Substitutions in a minibinder against NifU

The target is the NIF system FeS cluster assembly protein NifU, from the Terrabacteria group.

Target sequence: MYGPKIIEHFQNPRCAGKIPDADGVATIAEGCGDVFRFYVKVRDNRLEKVRYEVKGCPVAIACCSMTAVLAEGKTLVEAMQITNQVVEKALGGLPPEKKHCSNLAADALYEAIQDYLYKRALEGKTSPARSSGDDWRNLYLQRETPGSKGNWR

Starting binder sequence: NVSPSMLAAMDEEISILKEVVEALLGGDVDEATRRVLQSYKLLIERYEASDDPEEKERIMDLAMSLPERDPEIERLYLAARAAREKAAAQ

Modelled complex:
Amino acid sequence: MYGPKIIEHFQNPRCAGKIPDADGVATIAEGCGDVFRFYVKVRDNRLEKVRYEVKGCPVAIACCSMTAVLAEGKTLVEAMQITNQVVEKALGGLPPEKKHCSNLAADALYEAIQDYLYKRALEGKTSPARSSGDDWRNLYLQRETPGSKGNWR
Amino acid sequence: NVSPSMLAAMDEEISILKEVVEALLGGDVDEATRRVLQSYKLLIERYEASDDPEEKERIMDLAMSLPERDPEIERLYLAARAAREKAAAQ
Repeated sequence: MYGPKIIEHFQNPRCAGKIPDADGVATIAEGCGDVFRFYVKVRDNRLEKVRYEVKGCPVAIACCSMTAVLAEGKTLVEAMQITNQVVEKALGGLPPEKKHCSNLAADALYEAIQDYLYKRALEGKTSPARSSGDDWRNLYLQRETPGSKGNWR
Repeated sequence: NVSPSMLAAMDEEISILKEVVEALLGGDVDEATRRVLQSYKLLIERYEASDDPEEKERIMDLAMSLPERDPEIERLYLAARAAREKAAAQ
């Protein structure tokens, strides 16, 4: 018998689906046939949108649903901190034999964030939501600013 | 284009961040903190592997946005930078 939060989330999964032009995507497939796939859309260092596809038991679906709810709107750092323990606690606990489902869901989200960071490091494109107030270049302007800001770069 | 002086400044800032990340990873950290530190480590490794100054600038943008979203790591990074500036003045 599943707890009420687990039942709610597997019967009414939040954030299920794909993101066609996702900034990061990861899939964790287990030998048992379970599949956990997360999509993230990133803007201004935050998870603007989180979606997932899952093939698994009701607990796997609930873990993905809860993971996405916890993650959407968070900064990348905050989302990285959504561990299996955070997901399990938010669902009110998991059956002992299903505790791995929170690990796989949390790991799939984390790996989707890593995929985003890897792609940004390799690609020559500027993010559409470039961080303006957090530009590290301002440290040089504050410390030893050149007089020719128009020639910066 | 990334100027030679900007490249040298970026290399120094990455070196400072690397010092902080490696020190924290060498100690006791919980899983949440370890995940954050491993993301910094990924970016630092990509930076050090690159020979392209413009790729380095993109990686620097990513790496520096993460400290601003984790205040404790940002504090340690700024403290390490200040210590290096003090040592250079002596």

All structures and binding effects described here are computed predictions rather than measurements.

Step 1. A9T in binder helix 1 is paired with L42K in helix 2. The starting design has no reliable placement on the target, so Ala9 and Leu42 have no assignable contacts. Predicted affinity is much higher, and the variant becomes the incumbent, the design on which further substitutions are made. Thr9 rests against target Tyr140, while Lys42 only grazes target Tyr110, Glu111 and Gln114. Added packing or a better match to polar neighbours may contribute, but the two effects cannot be separated.

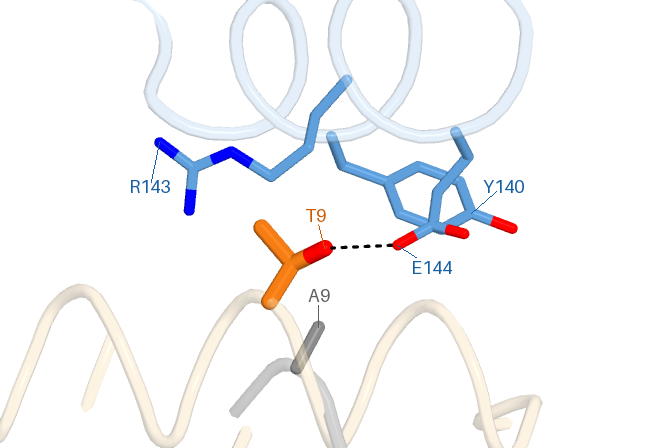
A9T near target Tyr140, Arg143 and Glu144, with the old side chain gray, the new one orange and target residues blue. Here and below, any dashes link polar atoms that lie close in one sampled model; the discussion ignores those that don't recur across predictions.

Step 2. E31Q removes the charge from a helix 2 glutamate that lies against target Thr83. The substitution is predicted to be harmless, and the incumbent stays. Gln31 keeps that contact and adds a hydrogen bond to target Asn84, suggesting that neither the charge nor the extra bond matters much.

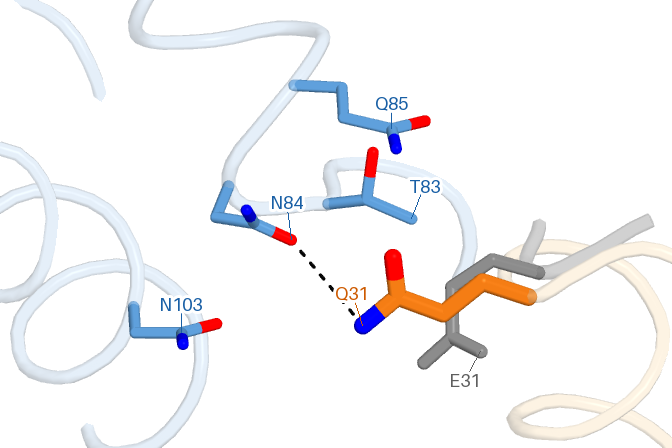
E31Q beside target Thr83, Asn84 and Gln85.

Step 3. S5K replaces a helix 1 serine that brushes target Tyr140 and Glu144. Predicted affinity is essentially unchanged, so Ser5 remains. Lys5 forms a salt bridge with target Glu144, perhaps gaining too little to offset the cost of ordering a flexible side chain.

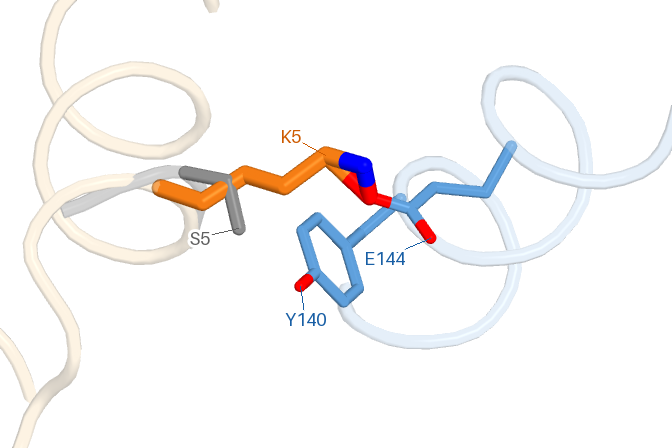
S5K with target Tyr140 and Glu144.

Step 4. S39G removes a helix 2 side chain. Ser39 contacts target Met80 and hydrogen-bonds to target Gln114 and, through its backbone, Tyr110. The modelled interaction gets much weaker, and the variant is dropped. No dependable pose remains. The likely costs are the serine's contacts and glycine's tendency to loosen a helix.

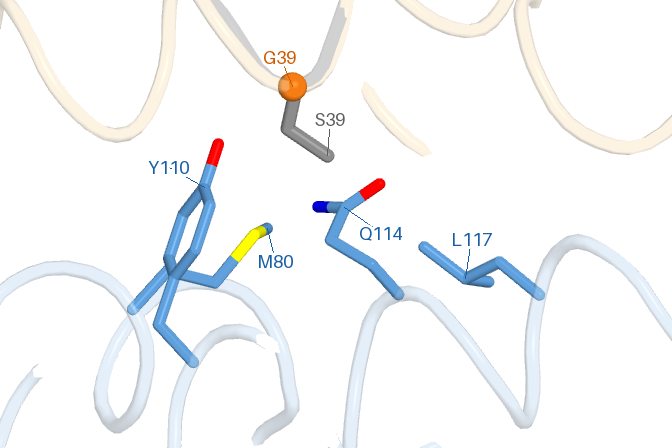
S39G with target Met80, Tyr110 and Gln114.

Step 5. R58E reverses a charge in helix 3, where Arg58 hydrogen-bonds to the backbone of target Ala121 and Leu122 and lies against target Ala121 and Gly124. This is predicted to destabilize the complex and is not kept. Glu58 forms salt bridges with target Arg120 and Arg130, and binder Arg46 gains a bond to the backbone of target Tyr118. These apparently do not compensate for the lost hydrogen bonds, which arginine can donate and a carboxylate cannot.

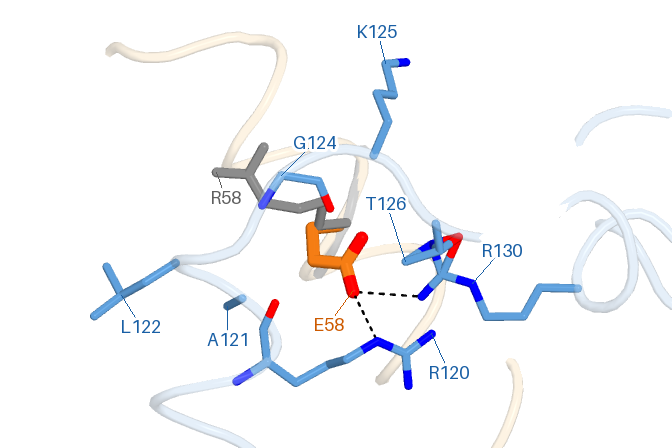
R58E among target Arg120, Ala121, Leu122 and Arg130.

Step 6. L66E puts an acid in place of a helix 3 leucine that sits against target Leu76 and Val77. Predicted affinity is far lower, so Leu66 stays. The variant cannot be placed reliably, probably because a charge is costly to bury against this hydrophobic patch.

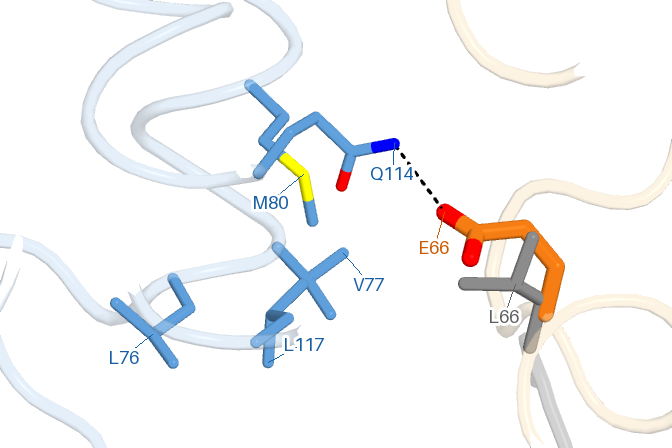
L66E with target Leu76, Val77 and Met80.

Step 7. V36A shortens a helix 2 residue in contact with target Val77 and Gln81. The substitution is predicted to be highly damaging and is discarded. The binder no longer has a well-defined pose. Since alanine suits helices well, the loss of valine's packing is the likelier cause.

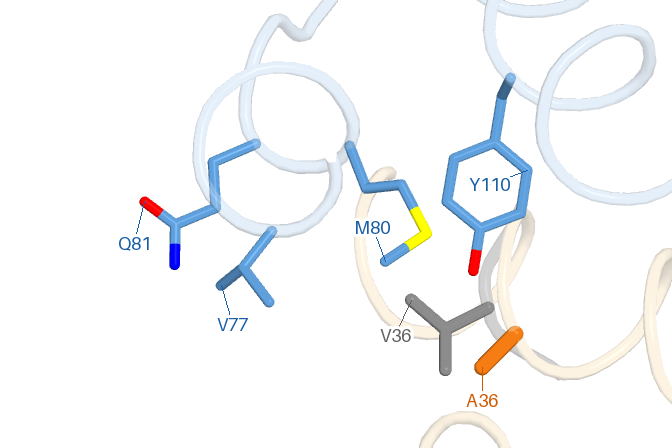
V36A facing target Val77, Met80 and Gln81.

Step 8. E12W introduces an aromatic ring in helix 1, where Glu12 only skims target Arg143. It is predicted to be tolerated, without displacing the incumbent. Trp12 finds no lasting contact. Binder Ser3 and Met6 lose their contacts with target Tyr140, and binder Glu13 loses its salt bridge to target Arg143, which suggests that these interactions contribute little.

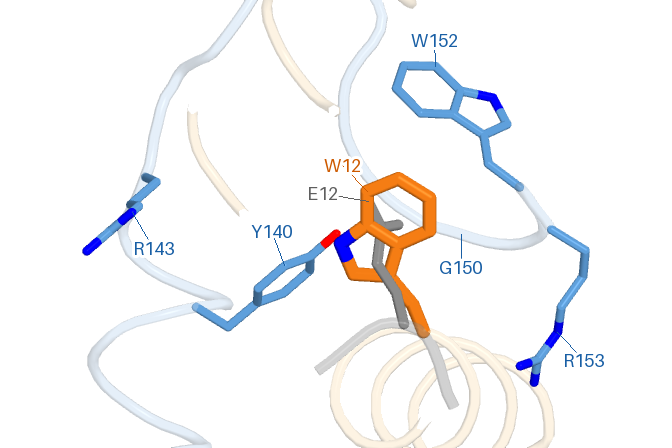
E12W near target Tyr140, Arg143 and Trp152.

Step 9. E12W is now combined with L62M in helix 3. Glu12 is in marginal contact with target Arg143, and Leu62 nestles against target Leu117, Arg120 and Ala121. The modelled interaction gets far weaker, and neither substitution is retained. The binder adopts a different pose, with Met62 against target Asp107 and Glu111 and Trp12 still unengaged. Because E12W alone is neutral, L62M is implicated, at least in this pairing. Its longer, unbranched chain may fit the original site poorly.

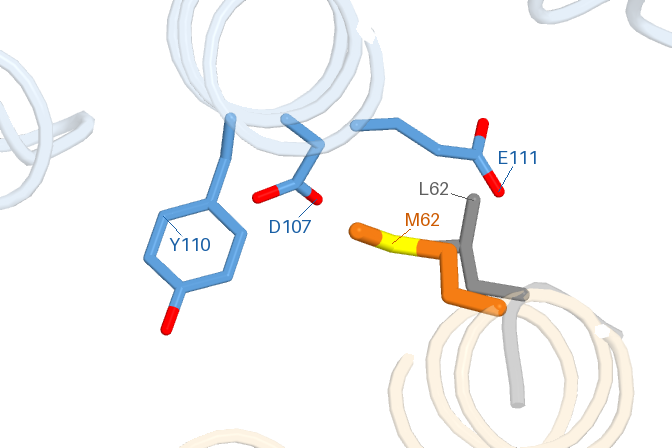
L62M in an overlay of the two binders, with target Asp107, Tyr110 and Glu111.

Step 10. E57V changes a helix 3 glutamate that touches target Trp136 and forms a salt bridge with target Arg137. Predicted affinity holds about level, and the incumbent stands. Val57 makes no persistent contact with the target, so this salt bridge appears dispensable.

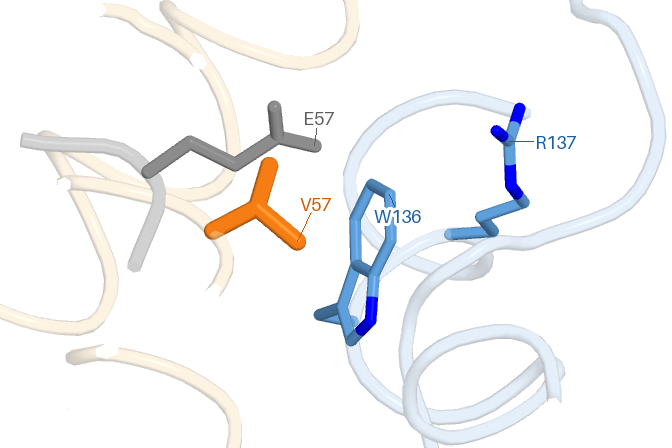
E57V beside target Trp136 and Arg137.

Step 11. A32Y enlarges a helix 2 residue that rests on target Gln81. This is predicted to destabilize the complex severely, and Ala32 is retained. No trustworthy pose emerges. A plausible reason is that the helix runs too close to the target here to admit an aromatic ring.

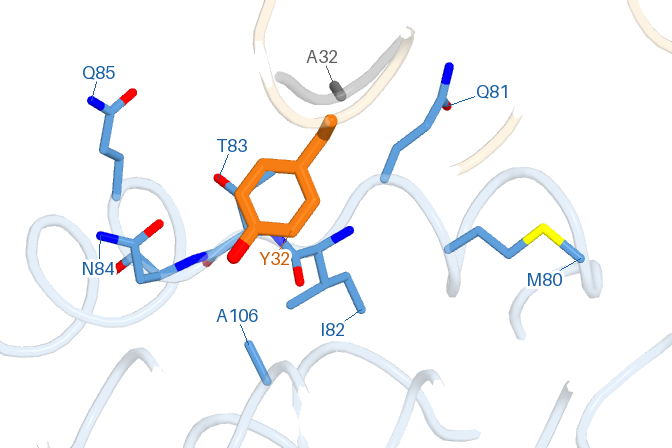
A32Y overlaid on the incumbent's pose, with target Met80, Gln81, Ile82 and Thr83.

Step 12. R46Q exchanges a helix 2 arginine, which leans on target Tyr118, for a shorter, neutral residue. The substitution is predicted to be advantageous and joins the incumbent. Gln46 keeps the packing and hydrogen-bonds to the backbone of the same tyrosine, while binder Lys42 now settles against target Gln114. The amide may let this part of the helix seat more closely.

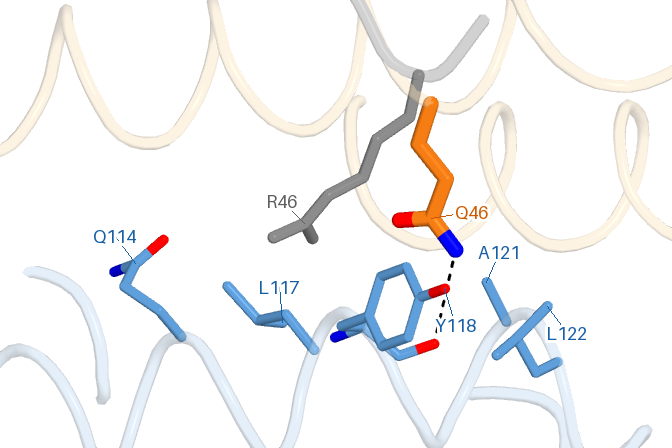
R46Q with target Gln114, Leu117 and Tyr118.

Step 13. A32F in helix 2 accompanies L62E in helix 3. Ala32 contacts target Gln81, and Leu62 contacts target Leu117, Arg120 and Ala121. The pair is predicted to be very harmful and is set aside. The binder has no reliable placement. Crowding at position 32 would agree with step 11, and a charge at 62 could spoil nonpolar packing, but neither is tested alone.

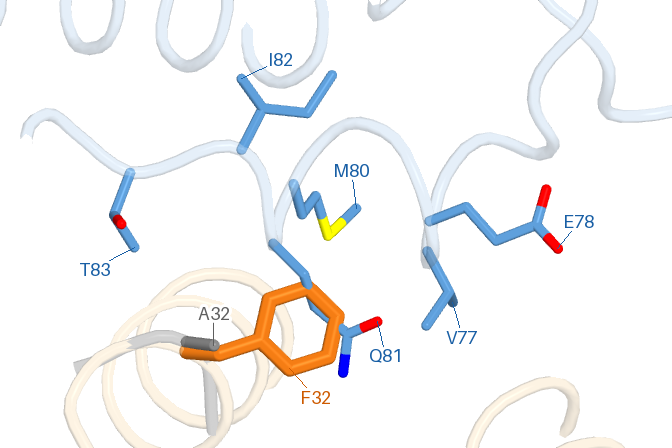
A32F overlaid on the incumbent's pose, with target Met80, Gln81 and Thr83.

Step 14. T9Q in helix 1 comes with L62V in helix 3. Thr9 lies on target Tyr140, and Leu62 on target Leu117, Arg120 and Ala121. The modelled interaction is about as strong as before, leaving the incumbent in place. Gln9 meets target Leu141 instead, while Val62 preserves leucine's contacts. Binder Ser65, Leu66 and Tyr77 gain contacts with target Arg120, Met80 and Tyr140, respectively, and binder Met6 leaves target Trp136. A branched aliphatic residue seems to suffice at 62, although the two substitutions could offset each other.

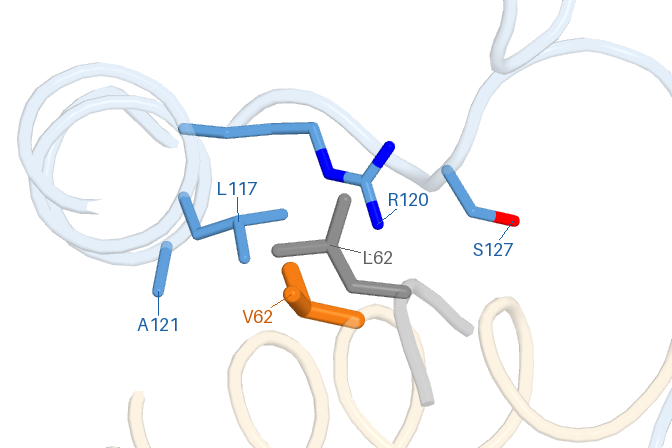
L62V against target Leu117, Arg120 and Ala121.

Step 15. E13M and M60L alter helices 1 and 3. Glu13 touches target Leu139 and pairs with target Arg143, while Met60 lies against target Trp136. Together the substitutions are predicted to be harmless, but they are not carried forward. Met13 and Leu60 both contact target Trp136. Nonpolar packing may replace the salt bridge, or the bridge may be worth little, as step 8 suggests.

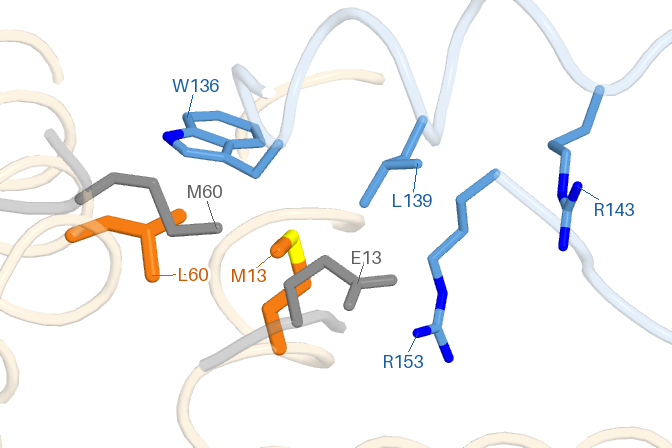
E13M and M60L around target Trp136, Leu139 and Arg143.

Step 16. R69D reverses the charge of a helix 3 residue with no consistent target contact. Predicted affinity is higher, and this variant takes over as the incumbent. Asp69 tucks against target Thr75 and Val77. It makes no salt bridge to the target, so the benefit may come from the fit of a shorter side chain.

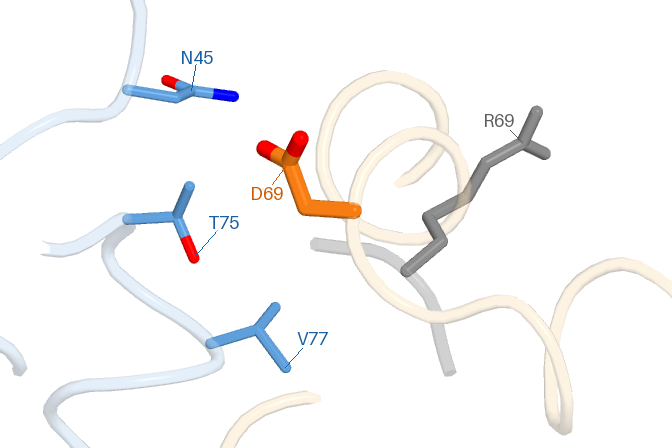
R69D in an overlay of the two binders, with target Asn45, Thr75 and Val77.

Step 17. E68D shortens a helix 3 glutamate in light contact with target Arg130 and Ser132. The substitution is predicted to be strongly damaging, and the incumbent is kept. Asp68 has no stable contact, and the pose shifts. Binder Met6 loses target Trp136 and Tyr140, and binder Thr9 loses target Leu139. Meanwhile, binder Glu13 and Met60 reach target Tyr140, and binder Ile73 reaches target Trp136. Aspartate's lower helix propensity may contribute, but the local contacts do not explain so large an effect.

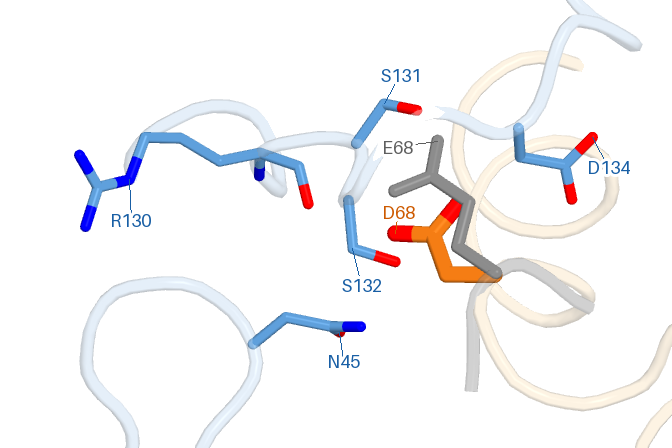
E68D near target Arg130, Ser132 and Asp134.

The best design overall is the incumbent from step 16, carrying A9T, L42K, R46Q and R69D. Its predicted affinity is far higher than that of the start, and its interface is modelled with confidence.

Final binder sequence: NVSPSMLATMDEEISILKEVVEALLGGDVDEATRRVLQSYKKLIEQYEASDDPEEKERIMDLAMSLPEDDPEIERLYLAARAAREKAAAQ

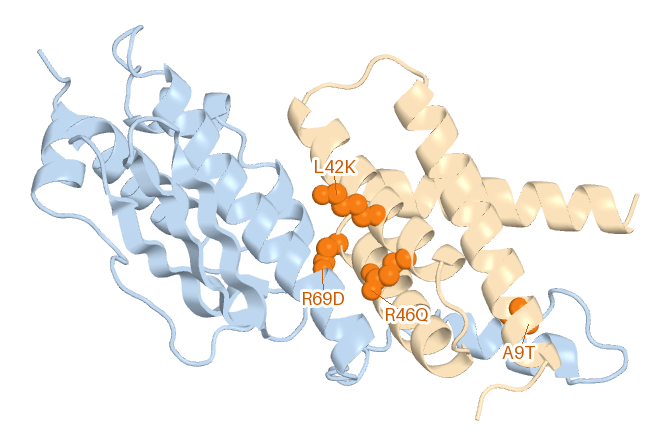
The whole final complex, with the target pale blue, the binder pale orange and side chains that differ from the start as orange spheres.

Against this target, the predictions favor a close fit along binder helices 2 and 3. In helix 2, that means a small Ala32 against target Gln81, a branched Val36 on target Val77, Met80 and Gln81, and Ser39 hydrogen-bonded to target Gln114. Glutamine is preferred to arginine at binder position 46, beside target Tyr118. Binder Arg35 also forms a salt bridge with target Asp107, though its importance is untested.

In helix 3, the predictions favor Arg58 donating a hydrogen bond to the backbone of target Ala121, leucine or possibly valine at 62 against target Leu117, a hydrophobic Leu66 on target Leu76 and Val77, and a short Asp69 beside target Thr75. Binder Met6, Met10, Met60 and Met64 gather around target Trp136. Binder Thr9, on target Tyr140, and binder Lys42 are supported only as a pair.

Changing salt bridges at binder positions 5, 13 and 57 makes little predicted difference. The substitutions to avoid, as modelled, are aromatic bulk at 32, trimming at 36 or 39, acids at 58 or 66, aspartate at 68, and probably methionine or glutamate at 62.